# Reading a Mixed-Charge Surface: A Nanobody Against a Dabb Family Protein

How does a binder hold a surface where acids and bases sit side by side, with a greasy patch between them? A charged side chain that satisfies one neighbour can repel the next, and a hydrophobic one must find the patch. That is the problem posed by the target, a Dabb family protein from a Nitrospinota bacterium.

Target sequence: MIRHVVLFKLKEGFGPEHGKRLADALTALKGSTGGLMVECETGLDVVRGGNSYDLALNTVFRSVGDLEKYRVHPEHKKVLELIGELCSTRCAVDYEIKAG

The binder is a nanobody, numbered sequentially along the chain, as is the target.

Starting nanobody: QVQLQESGGGLVQAGGSLRLSCAASGSTDDILVMGWYRQAPGKQRELVAHSTRGGRTFYADSVKGRFTISRDNAKNTVYLQMNSLKPEDTAVYYCNALELDPYDYMPNYWGQGTQVTVSS

The two are predicted to dock like this:
């Protein structure tokens, strides 16, 4: 299985309400992408340290192939537009985990 | 690649108006967001306004009601109409474009900047 983790920073001028809107849109992708996501969790940062991003997405896919299907899925593209509107930065890591 | 060219800056008296233009060229089909940032001497660059290709807009509080962003998707051009200008609006104004990327990059393109100077 593949764990796909993404961190987001909001643009200046956007706050917790906008972070929540993005988190909700990302969480909805579990239901709207046809079962590609095995797990989906979002979380707003609560520490607010100097190195903090604002929002995390943590997902699991059965394979790199399913992750690639997710990337091009029409519902994901709609959320990419929201990410572009709200976020200044994102970064990601993708790594193997044992099927459990 | 996307290249951005700003125009329309200049010197204007307080209370006056200017219109900035930014034309995008190159591989422009995937531009999601176009907008304007500004940087005054000794200050950090700040977001002024942006427009999504779906028509949603954002304005910094300092410019709401005075500035209007518009976007011509057919020409890949964004405009910033700046009315009721104040000396505090004096800055270099930069055009920015964000490209769609499903692979978790945030590819941003920047113009060279155009100076706006508002005299009292």
């Amino acid at each position: 299985m593949i764990r796909h983790v993404v961190l987001f920073k909001l643009k200046e001028g956007f706050g917790p309400e906008h972070g929540k809107r993005l988190a909700d849109a990302l969480t909805a992708l579990k239901g709207s992408t046809g079962g590609l996501m095995v797990e989906c969790e979002t979380g707003l940062d609560v520490v607010r340290g100097g190195n903090s991003y604002d929002l995390a997405l943590n997902t699991v896919f059965r394979s790199v192939g399913d992750l690639e299907k997710y990337r091009v899925h029409p519902e994901h593209k709609k959320v990419l537009e929201l990410i572009g509107e709200l976020c200044s930065t994102r970064c990601a890591v993708d790594y193997e985990i044992k099927a459990g | 690649q996307v290249q951005l060219q700003e125009s329309g800056g200049g010197l204007v008296q307080a209370g006056g108006s200017l219109r900035l233009s930014c034309a995008a060229s190159g591989s422009t089909d995937d531009i999601l967001v176009m907008g304007w940032y500004r940087q005054a001497p000794g200050k950090q660059r700040e977001l002024v306004a942006h427009s999504t290709r779906g028509g949603r807009t954002f304005y910094a509080d300092s410019v709401k009601g005075r500035f209007t962003i518009s976007r011509d998707n057919a020409k890949n051009t964004v405009y910033l109409q700046m009315n009721s200008l104040k000396p505090e609006d004096t800055a270099v104004y930069y055009c920015n474009a964000l490209e769609l990327d499903p692979y978790d990059y945030m590819p941003n393109y920047w113009g060279q900047g155009t100076q706006v100077t508002v005299s009292s």

Every structure and every outcome below is computed; nothing was measured in a laboratory, and whether any of these designs really binds is unknown.

On the target, Arg71, Lys77, Arg90 and Lys11 supply positive charge, Glu68, Glu81 and Glu85 negative charge, and Leu80, Ile83 and Gly84 a less polar patch. In the starting model, the binder's CDR3 covers much of this. Its Asp104 forms salt bridges with Arg71 and Arg90, and its Tyr103 hydrogen-bonds to Glu68. In CDR2, Arg56 pairs with Glu85.

Each trial alters the incumbent, the best design so far. Try to answer each question before reading on.

## Trial 1

Pick the right word for the predicted binding of this variant: stronger or weaker? It carries tyrosine in place of Phe58 in CDR2, and valine in place of Leu100 and glutamate in place of Pro102 in CDR3.

Result: Stronger, by a large margin in the prediction, so this becomes the incumbent. Leu100 packed on the target's Leu80; Val100 reaches Ile83 as well, as does the binder's Met106. Residue 102 keeps its backbone hydrogen bond to Arg71 and its packing there, and an acid plausibly suits that basic neighbour. Tyr58 still packs on Phe14 but no longer on Gly13. The three substitutions came together, so none can claim the gain.

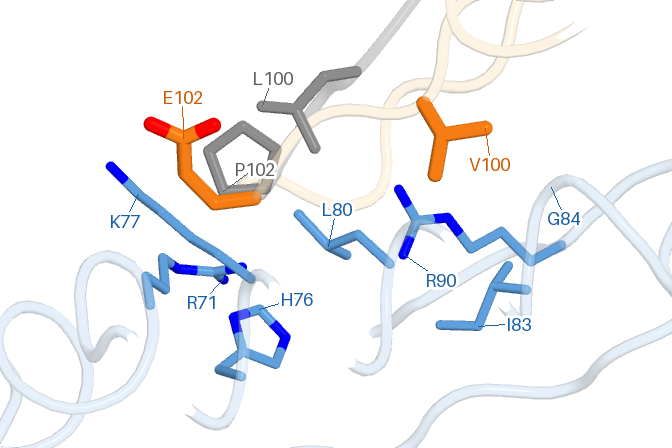
Glutamate in place of Pro102 and valine in place of Leu100, near the target's Arg71, Lys77, Leu80 and Ile83; old side chains are gray, new ones orange and the target's residues blue. Only one of the repeated predictions is pictured each time, with dashes for its possible hydrogen bonds; the text follows the consensus of the predictions, so the two can differ.

## Trial 2

Consider phenylalanine in place of His50 in CDR2, with threonine in place of Val100 and phenylalanine in place of Met106 in CDR3. Does the set raise, lower or preserve predicted binding?

Result: It lowers it, by a large margin, and the incumbent stays. In the incumbent, His50 hydrogen-bonds to the target's Lys11 and packs on Phe14 and Glu85, while Val100 and Met106 cover the greasy patch around Ile83. The model finds no reliable placement for the variant, so its contacts cannot be read. Threonine's added polarity may suit that patch poorly, but the set cannot be untangled.

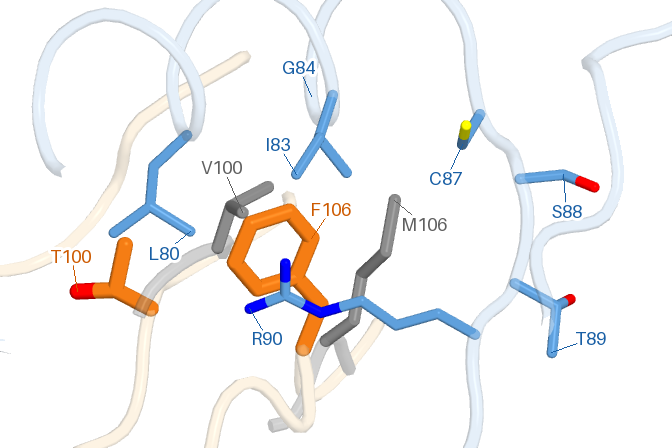
Phenylalanine in place of Met106 and threonine in place of Val100, near the target's Leu80, Ile83, Cys87 and Arg90.

## Trial 3

Briefly: isoleucine in place of Tyr103, in CDR3, and predicted binding?

Result: Impairs it, severely, and the incumbent stays. Tyr103 hydrogen-bonds to the target's Glu68 and packs on both Glu68 and Arg71. Ile103 keeps only the packing on Arg71, and the neighbouring Asp104 loses its backbone hydrogen bond to Arg90. This substitution was made alone, so the loss belongs to it. The likely reason is that isoleucine has no polar group to offer Glu68.

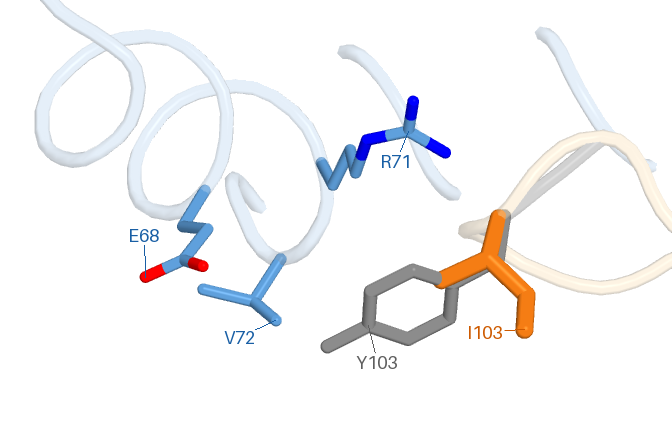
Isoleucine in place of Tyr103, near the target's Glu68, Arg71 and Val72.

## Trial 4

True or false: serine in place of His50, glutamine in place of Leu98 and glutamine in place of Asp104 would together cost the binder some of its predicted binding?

Result: True, and the predicted loss is large; the incumbent stays. Ser50 finds no lasting partner where His50 met the target's Lys11, Phe14 and Glu85. Gln98 trades packing on Gly84 for a hydrogen bond to Lys11. Gln104 still packs on Arg90 and Ala92, but the salt bridges from Asp104 to Arg71 and Arg90 are gone. A neutral amide cannot replace that charge, a probable part of the loss, though three changes share it.

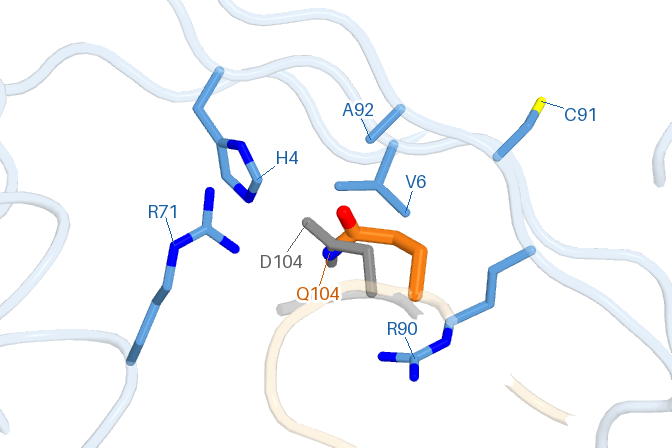
Glutamine in place of Asp104, near the target's Val6, Arg71, Arg90 and Ala92.

## Trial 5

Pick the right word for the predicted binding with threonine in place of Val33, in CDR1: stronger or weaker?

Result: Neither; it comes out about equal, and the incumbent stays. Val33 packs on the target's Gly84, whereas Thr33 hydrogen-bonds to that residue's backbone. Elsewhere, Val100 loses its packing on Ile83 and Asp104 its backbone hydrogen bond to Arg90. A new polar contact may be offsetting those losses.

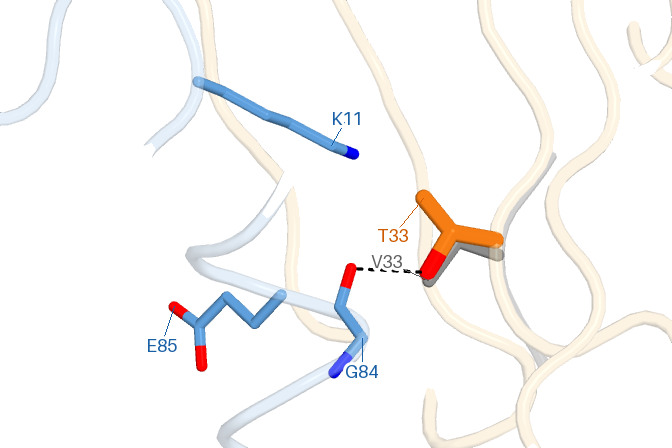
Threonine in place of Val33, near the target's Lys11, Gly84 and Glu85.

## Trial 6

Consider tyrosine in place of His50, glycine in place of both Arg53 and Arg56, all in CDR2, and tryptophan in place of Tyr103 in CDR3. Do they raise, lower or preserve predicted binding?

Result: They lower it, by a large margin, and the incumbent stays. No trustworthy pose emerges, so only the old contacts can be discussed. Arg56 forms a salt bridge with the target's Glu85, despite lying near the like-charged Arg21; glycine has no side chain to do so. Arg53 had no lasting contact to lose. His50 and Tyr103 both had hydrogen bonds at stake, so the blame stays shared.

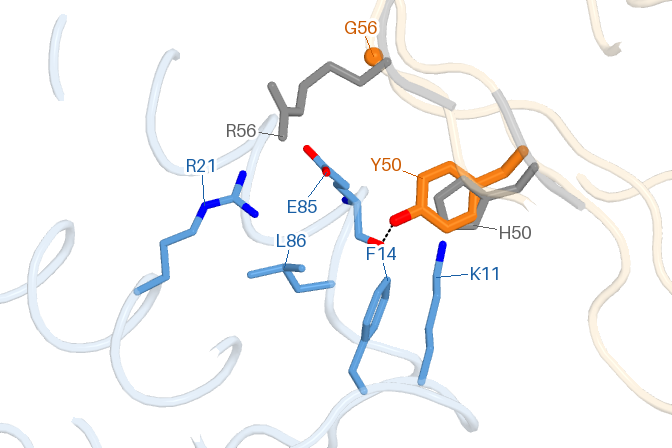
Tyrosine in place of His50 and glycine in place of Arg56, near the target's Lys11, Phe14, Arg21 and Glu85.

## Trial 7

Briefly: asparagine in place of Leu32 in CDR1, with proline in place of Gly54 and histidine in place of Tyr58 in CDR2, and predicted binding?

Result: No real effect; the incumbent stays. Leu32 packs on the target's Glu81, while Asn32 makes only glancing contact there and with its neighbours. Pro54 grazes Glu81 much as Gly54 did, and His58 still packs on Phe14. The binder's Leu47 lets go of Lys11, and Asp104 loses its backbone hydrogen bond to Arg90. The contacts alone do not explain why the prediction holds level.

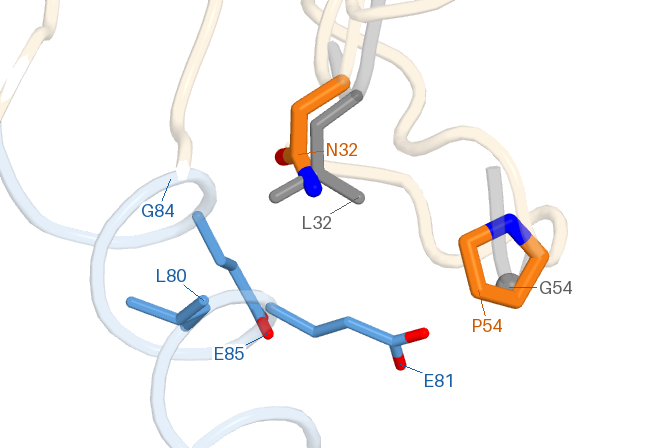
Asparagine in place of Leu32 and proline in place of Gly54, near the target's Leu80, Glu81, Gly84 and Glu85.

## Trial 8

True or false: phenylalanine in place of Leu32 in CDR1, with valine in place of Gly55 and phenylalanine in place of Tyr58 in CDR2, would cost the binder some of its predicted binding?

Result: True; binding is predicted to be plainly weaker, and the incumbent stays. Phe32 actually gains packing on the target's Gly84 while keeping Glu81. Phe58 still packs on Phe14, and residue 55 has no lasting contact before or after. Val100 loses Ile83, which may contribute, but the contacts leave most of the drop unexplained.

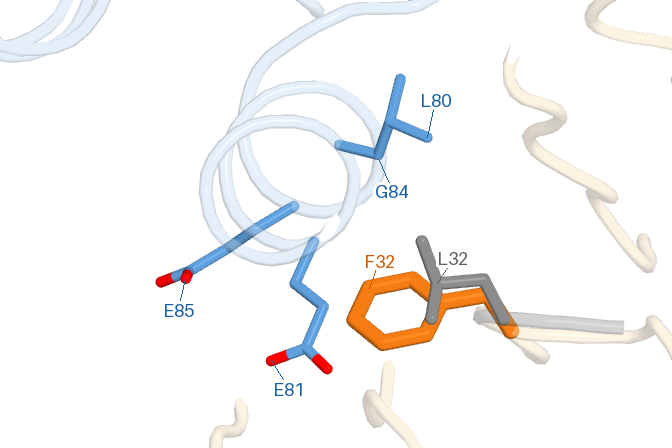
Phenylalanine in place of Leu32, near the target's Leu80, Glu81, Gly84 and Glu85.

## Trial 9

Pick the right word for the predicted binding of this variant, with threonine in place of Arg56 in CDR2, and asparagine in place of Glu102 and lysine in place of Asp104 in CDR3: stronger or weaker?

Result: Weaker, by a large margin, and the incumbent stays. Asp104 holds the target's Arg71 and Arg90 through salt bridges; lysine would put positive charge beside positive charge, which probably hurts. Threonine also gives up the charge that Arg56 uses to pair with Glu85. The variant's pose is unreliable, and the three effects cannot be separated.

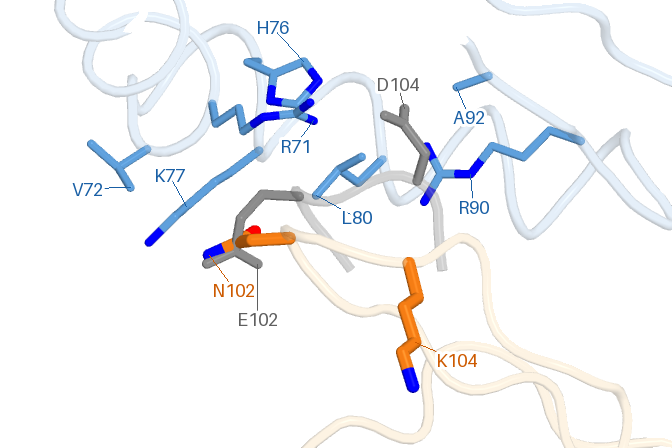
Lysine in place of Asp104 and asparagine in place of Glu102, with the variant laid onto the earlier design's pose, near the target's Arg71, Lys77 and Arg90.

## Trial 10

Consider tyrosine in place of Leu32 and isoleucine in place of Val33 in CDR1, valine in place of Gly55 in CDR2, and serine in place of Asp104 in CDR3. Is predicted binding raised, lowered or preserved?

Result: It is lowered, by a large margin, and the incumbent stays. Tyr32 still packs on the target's Glu81, and Ile33 adds Glu85 to Gly84. Ser104 keeps a backbone hydrogen bond to Arg90 but loses both salt bridges, and Glu102 loses its backbone hydrogen bond to Arg71. Missing negative charge at 104 is a likely contributor, not a proven sole cause.

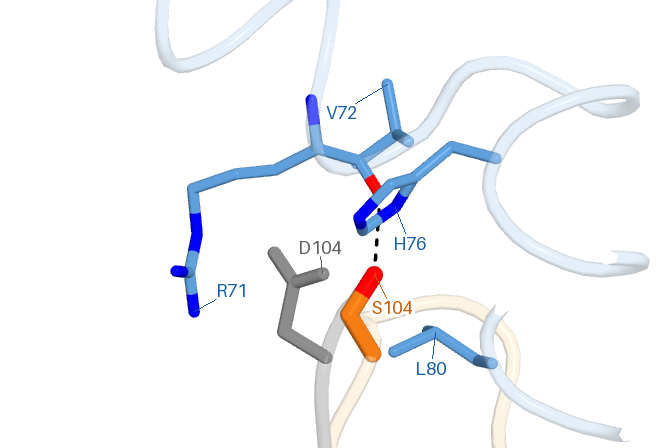
Serine in place of Asp104, with the old binder laid onto the new pose, near the target's Arg71, Val72, His76 and Leu80.

## Trial 11

Briefly: serine in place of Gly54 in CDR2, with glutamine in place of Leu98 and threonine in place of Tyr105 in CDR3, and predicted binding?

Result: No real effect; the incumbent stays. Ser54 hydrogen-bonds to the target's Glu81, which Gly54 only grazed. Gln98 swaps packing on Gly84 for hydrogen bonds to Lys11 and the backbone of Cys87. Residue 105 holds Arg90 through its own backbone, so that bond survives the change of side chain. New polar contacts may compensate for the lost packing.

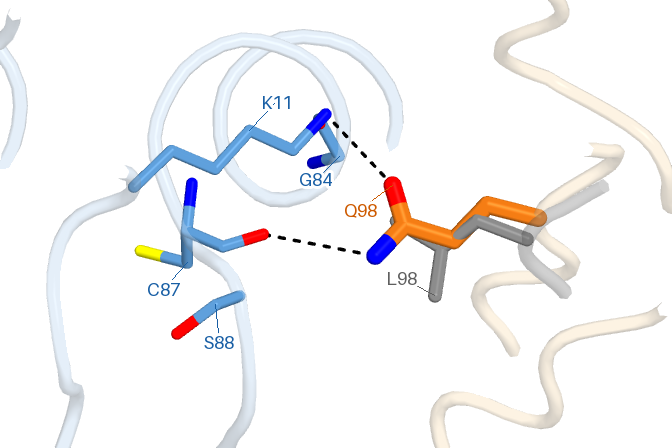
Glutamine in place of Leu98, near the target's Lys11, Gly84, Cys87 and Ser88.

## Trial 12

True or false: aspartate in place of Leu98, in CDR3, would cost the binder some of its predicted binding?

Result: True, and the predicted loss is large; the incumbent stays. Asp98 gains a salt bridge with the target's Lys11 but gives up Leu98's packing on Gly84. Val100 shifts from Ile83 to Gly84, and Asn108 loses its hydrogen bond to the backbone of Ser88. The likely lesson is that a full charge here costs more, in lost water contact, than one salt bridge repays.

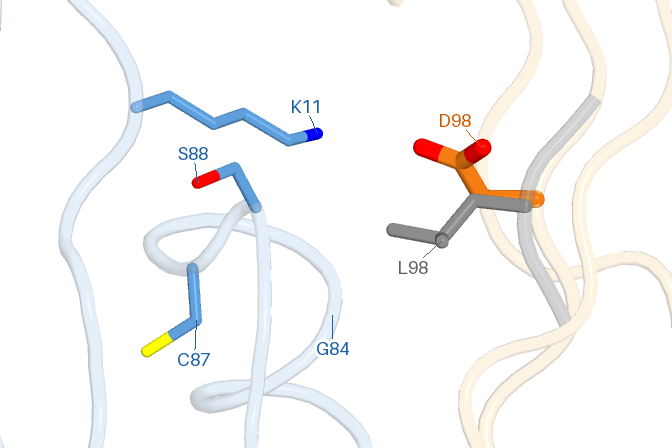
Aspartate in place of Leu98, near the target's Lys11, Gly84, Cys87 and Ser88.

## Trial 13

Pick the right word for the predicted binding with tryptophan in place of Met106, in CDR3: stronger or weaker?

Result: Weaker, by a large margin, and the incumbent stays. Met106 packs on the target's Ile83, Cys87, Thr89 and Arg90. Trp106 keeps Ile83 and Arg90 and adds Gly84, but loses the other two. Leu32, Leu47 and Val100 each lose packing as well. The larger, more rigid side chain probably fits this space poorly.

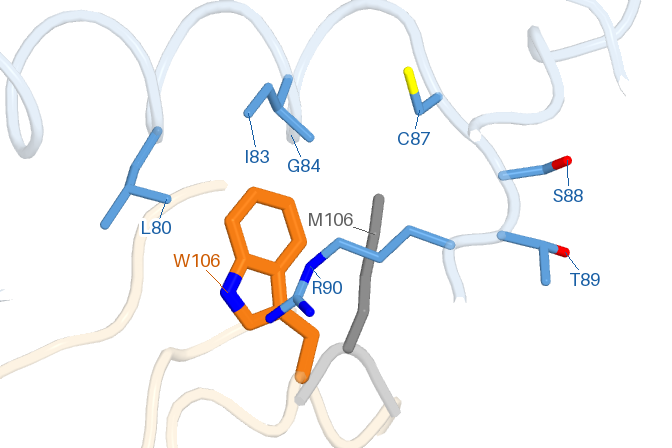
Tryptophan in place of Met106, near the target's Ile83, Gly84, Cys87, Thr89 and Arg90.

## Trial 14

Consider lysine in place of Leu32, in CDR1. Does it raise, lower or preserve predicted binding?

Result: It raises it, plainly, and this variant becomes the incumbent. Both side chains pack on the target's Glu81, but lysine brings a positive charge to an acid, the probable advantage. The gain comes despite Leu47 losing Lys11 and Asn108 losing its hydrogen bond to the backbone of Ser88.

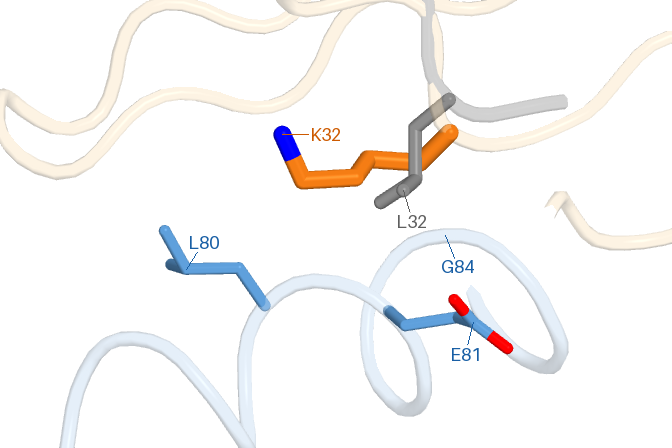
Lysine in place of Leu32, near the target's Leu80, Glu81 and Gly84.

## Trial 15

Briefly: serine in place of Gly54 in CDR2, with threonine in place of Tyr105, glutamate in place of Pro107 and histidine in place of Asn108 in CDR3, and predicted binding?

Result: Improves it, plainly, and the set is carried forward as the incumbent. Ser54 adds a side-chain hydrogen bond to the backbone one that residue 54 already makes with the target's Glu81. Thr105 keeps its backbone bond to Arg90. His108 hydrogen-bonds to the backbone of Ser88, which Asn108 only grazed. Glu107 makes no lasting contact. Glu102 also gains a salt bridge with Lys77, and Leu47 packs on Glu12. The added polar contacts plausibly help, but the credit is shared.

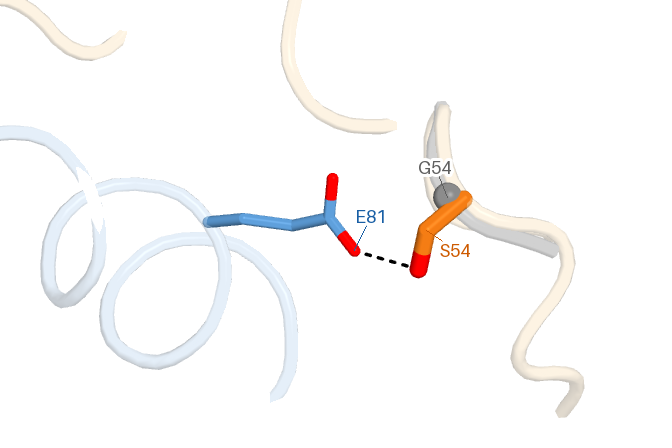
Serine in place of Gly54, near the target's Glu81.

## Trial 16

True or false: asparagine in place of Tyr58, in CDR2, would cost the binder some of its predicted binding?

Result: False; predicted binding is retained, though not improved, so the incumbent stays. Tyr58 packs on the target's Gly13 and Phe14, and Asn58 keeps only Phe14. Leu47 loses its packing on Glu12, while Glu46 moves away from that like-charged residue. Relief of that repulsion may balance the lost packing.

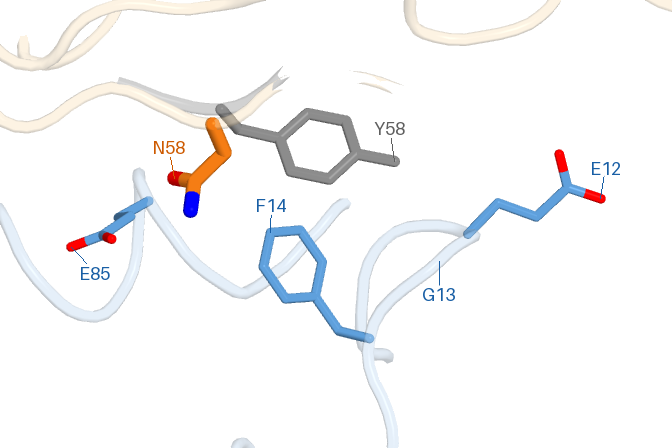
Asparagine in place of Tyr58, near the target's Glu12, Gly13, Phe14 and Glu85.

## The Best Design

The best design overall is the one from Trial 15, predicted to bind far more strongly than the starting nanobody.

Best design: QVQLQESGGGLVQAGGSLRLSCAASGSTDDIKVMGWYRQAPGKQRELVAHSTRSGRTYYADSVKGRFTISRDNAKNTVYLQMNSLKPEDTAVYYCNALEVDEYDTMEHYWGQGTQVTVSS

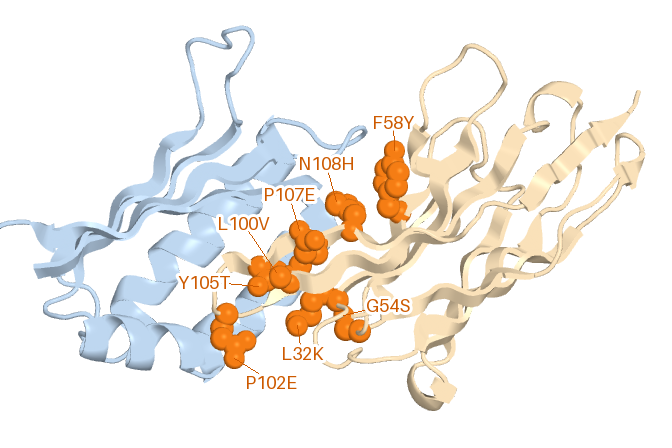
The whole complex, with the target in pale blue, the binder in pale orange, and the side chains that differ from the start as orange spheres.

## What This Target Wants From a Binder

The predictions favor a CDR3 that answers the target's basic residues with acid. Asp104 bridges Arg71 and Arg90, and every variant that replaced it fell far behind, though always alongside other substitutions. Glu102 beside Arg71 and Lys77 fits the same pattern, with the same doubt.

Tyr103 has the clearest case for staying: isoleucine alone was costly, and it lost the link to Glu68. Met106 also favors being left alone, since tryptophan by itself was costly. At 98, leucine works and glutamine was tolerated in company, but aspartate alone was not, so avoid a negative charge there. Val100 suits the patch of Leu80 and Ile83.

Facing Glu81, the predictions favor lysine at 32; serine at 54 adds a hydrogen bond, its own share of the gain unproven. His50 and Arg56 are best kept for their contacts with Lys11 and Glu85, although they were never tested alone. Positions 33 and 58 look more forgiving: threonine at 33 and asparagine at 58 each left the prediction about level.

The broad rule is to match charge with opposite charge, keep the central patch modest in size and largely uncharged, and remember that one new salt bridge may not repay what it displaces.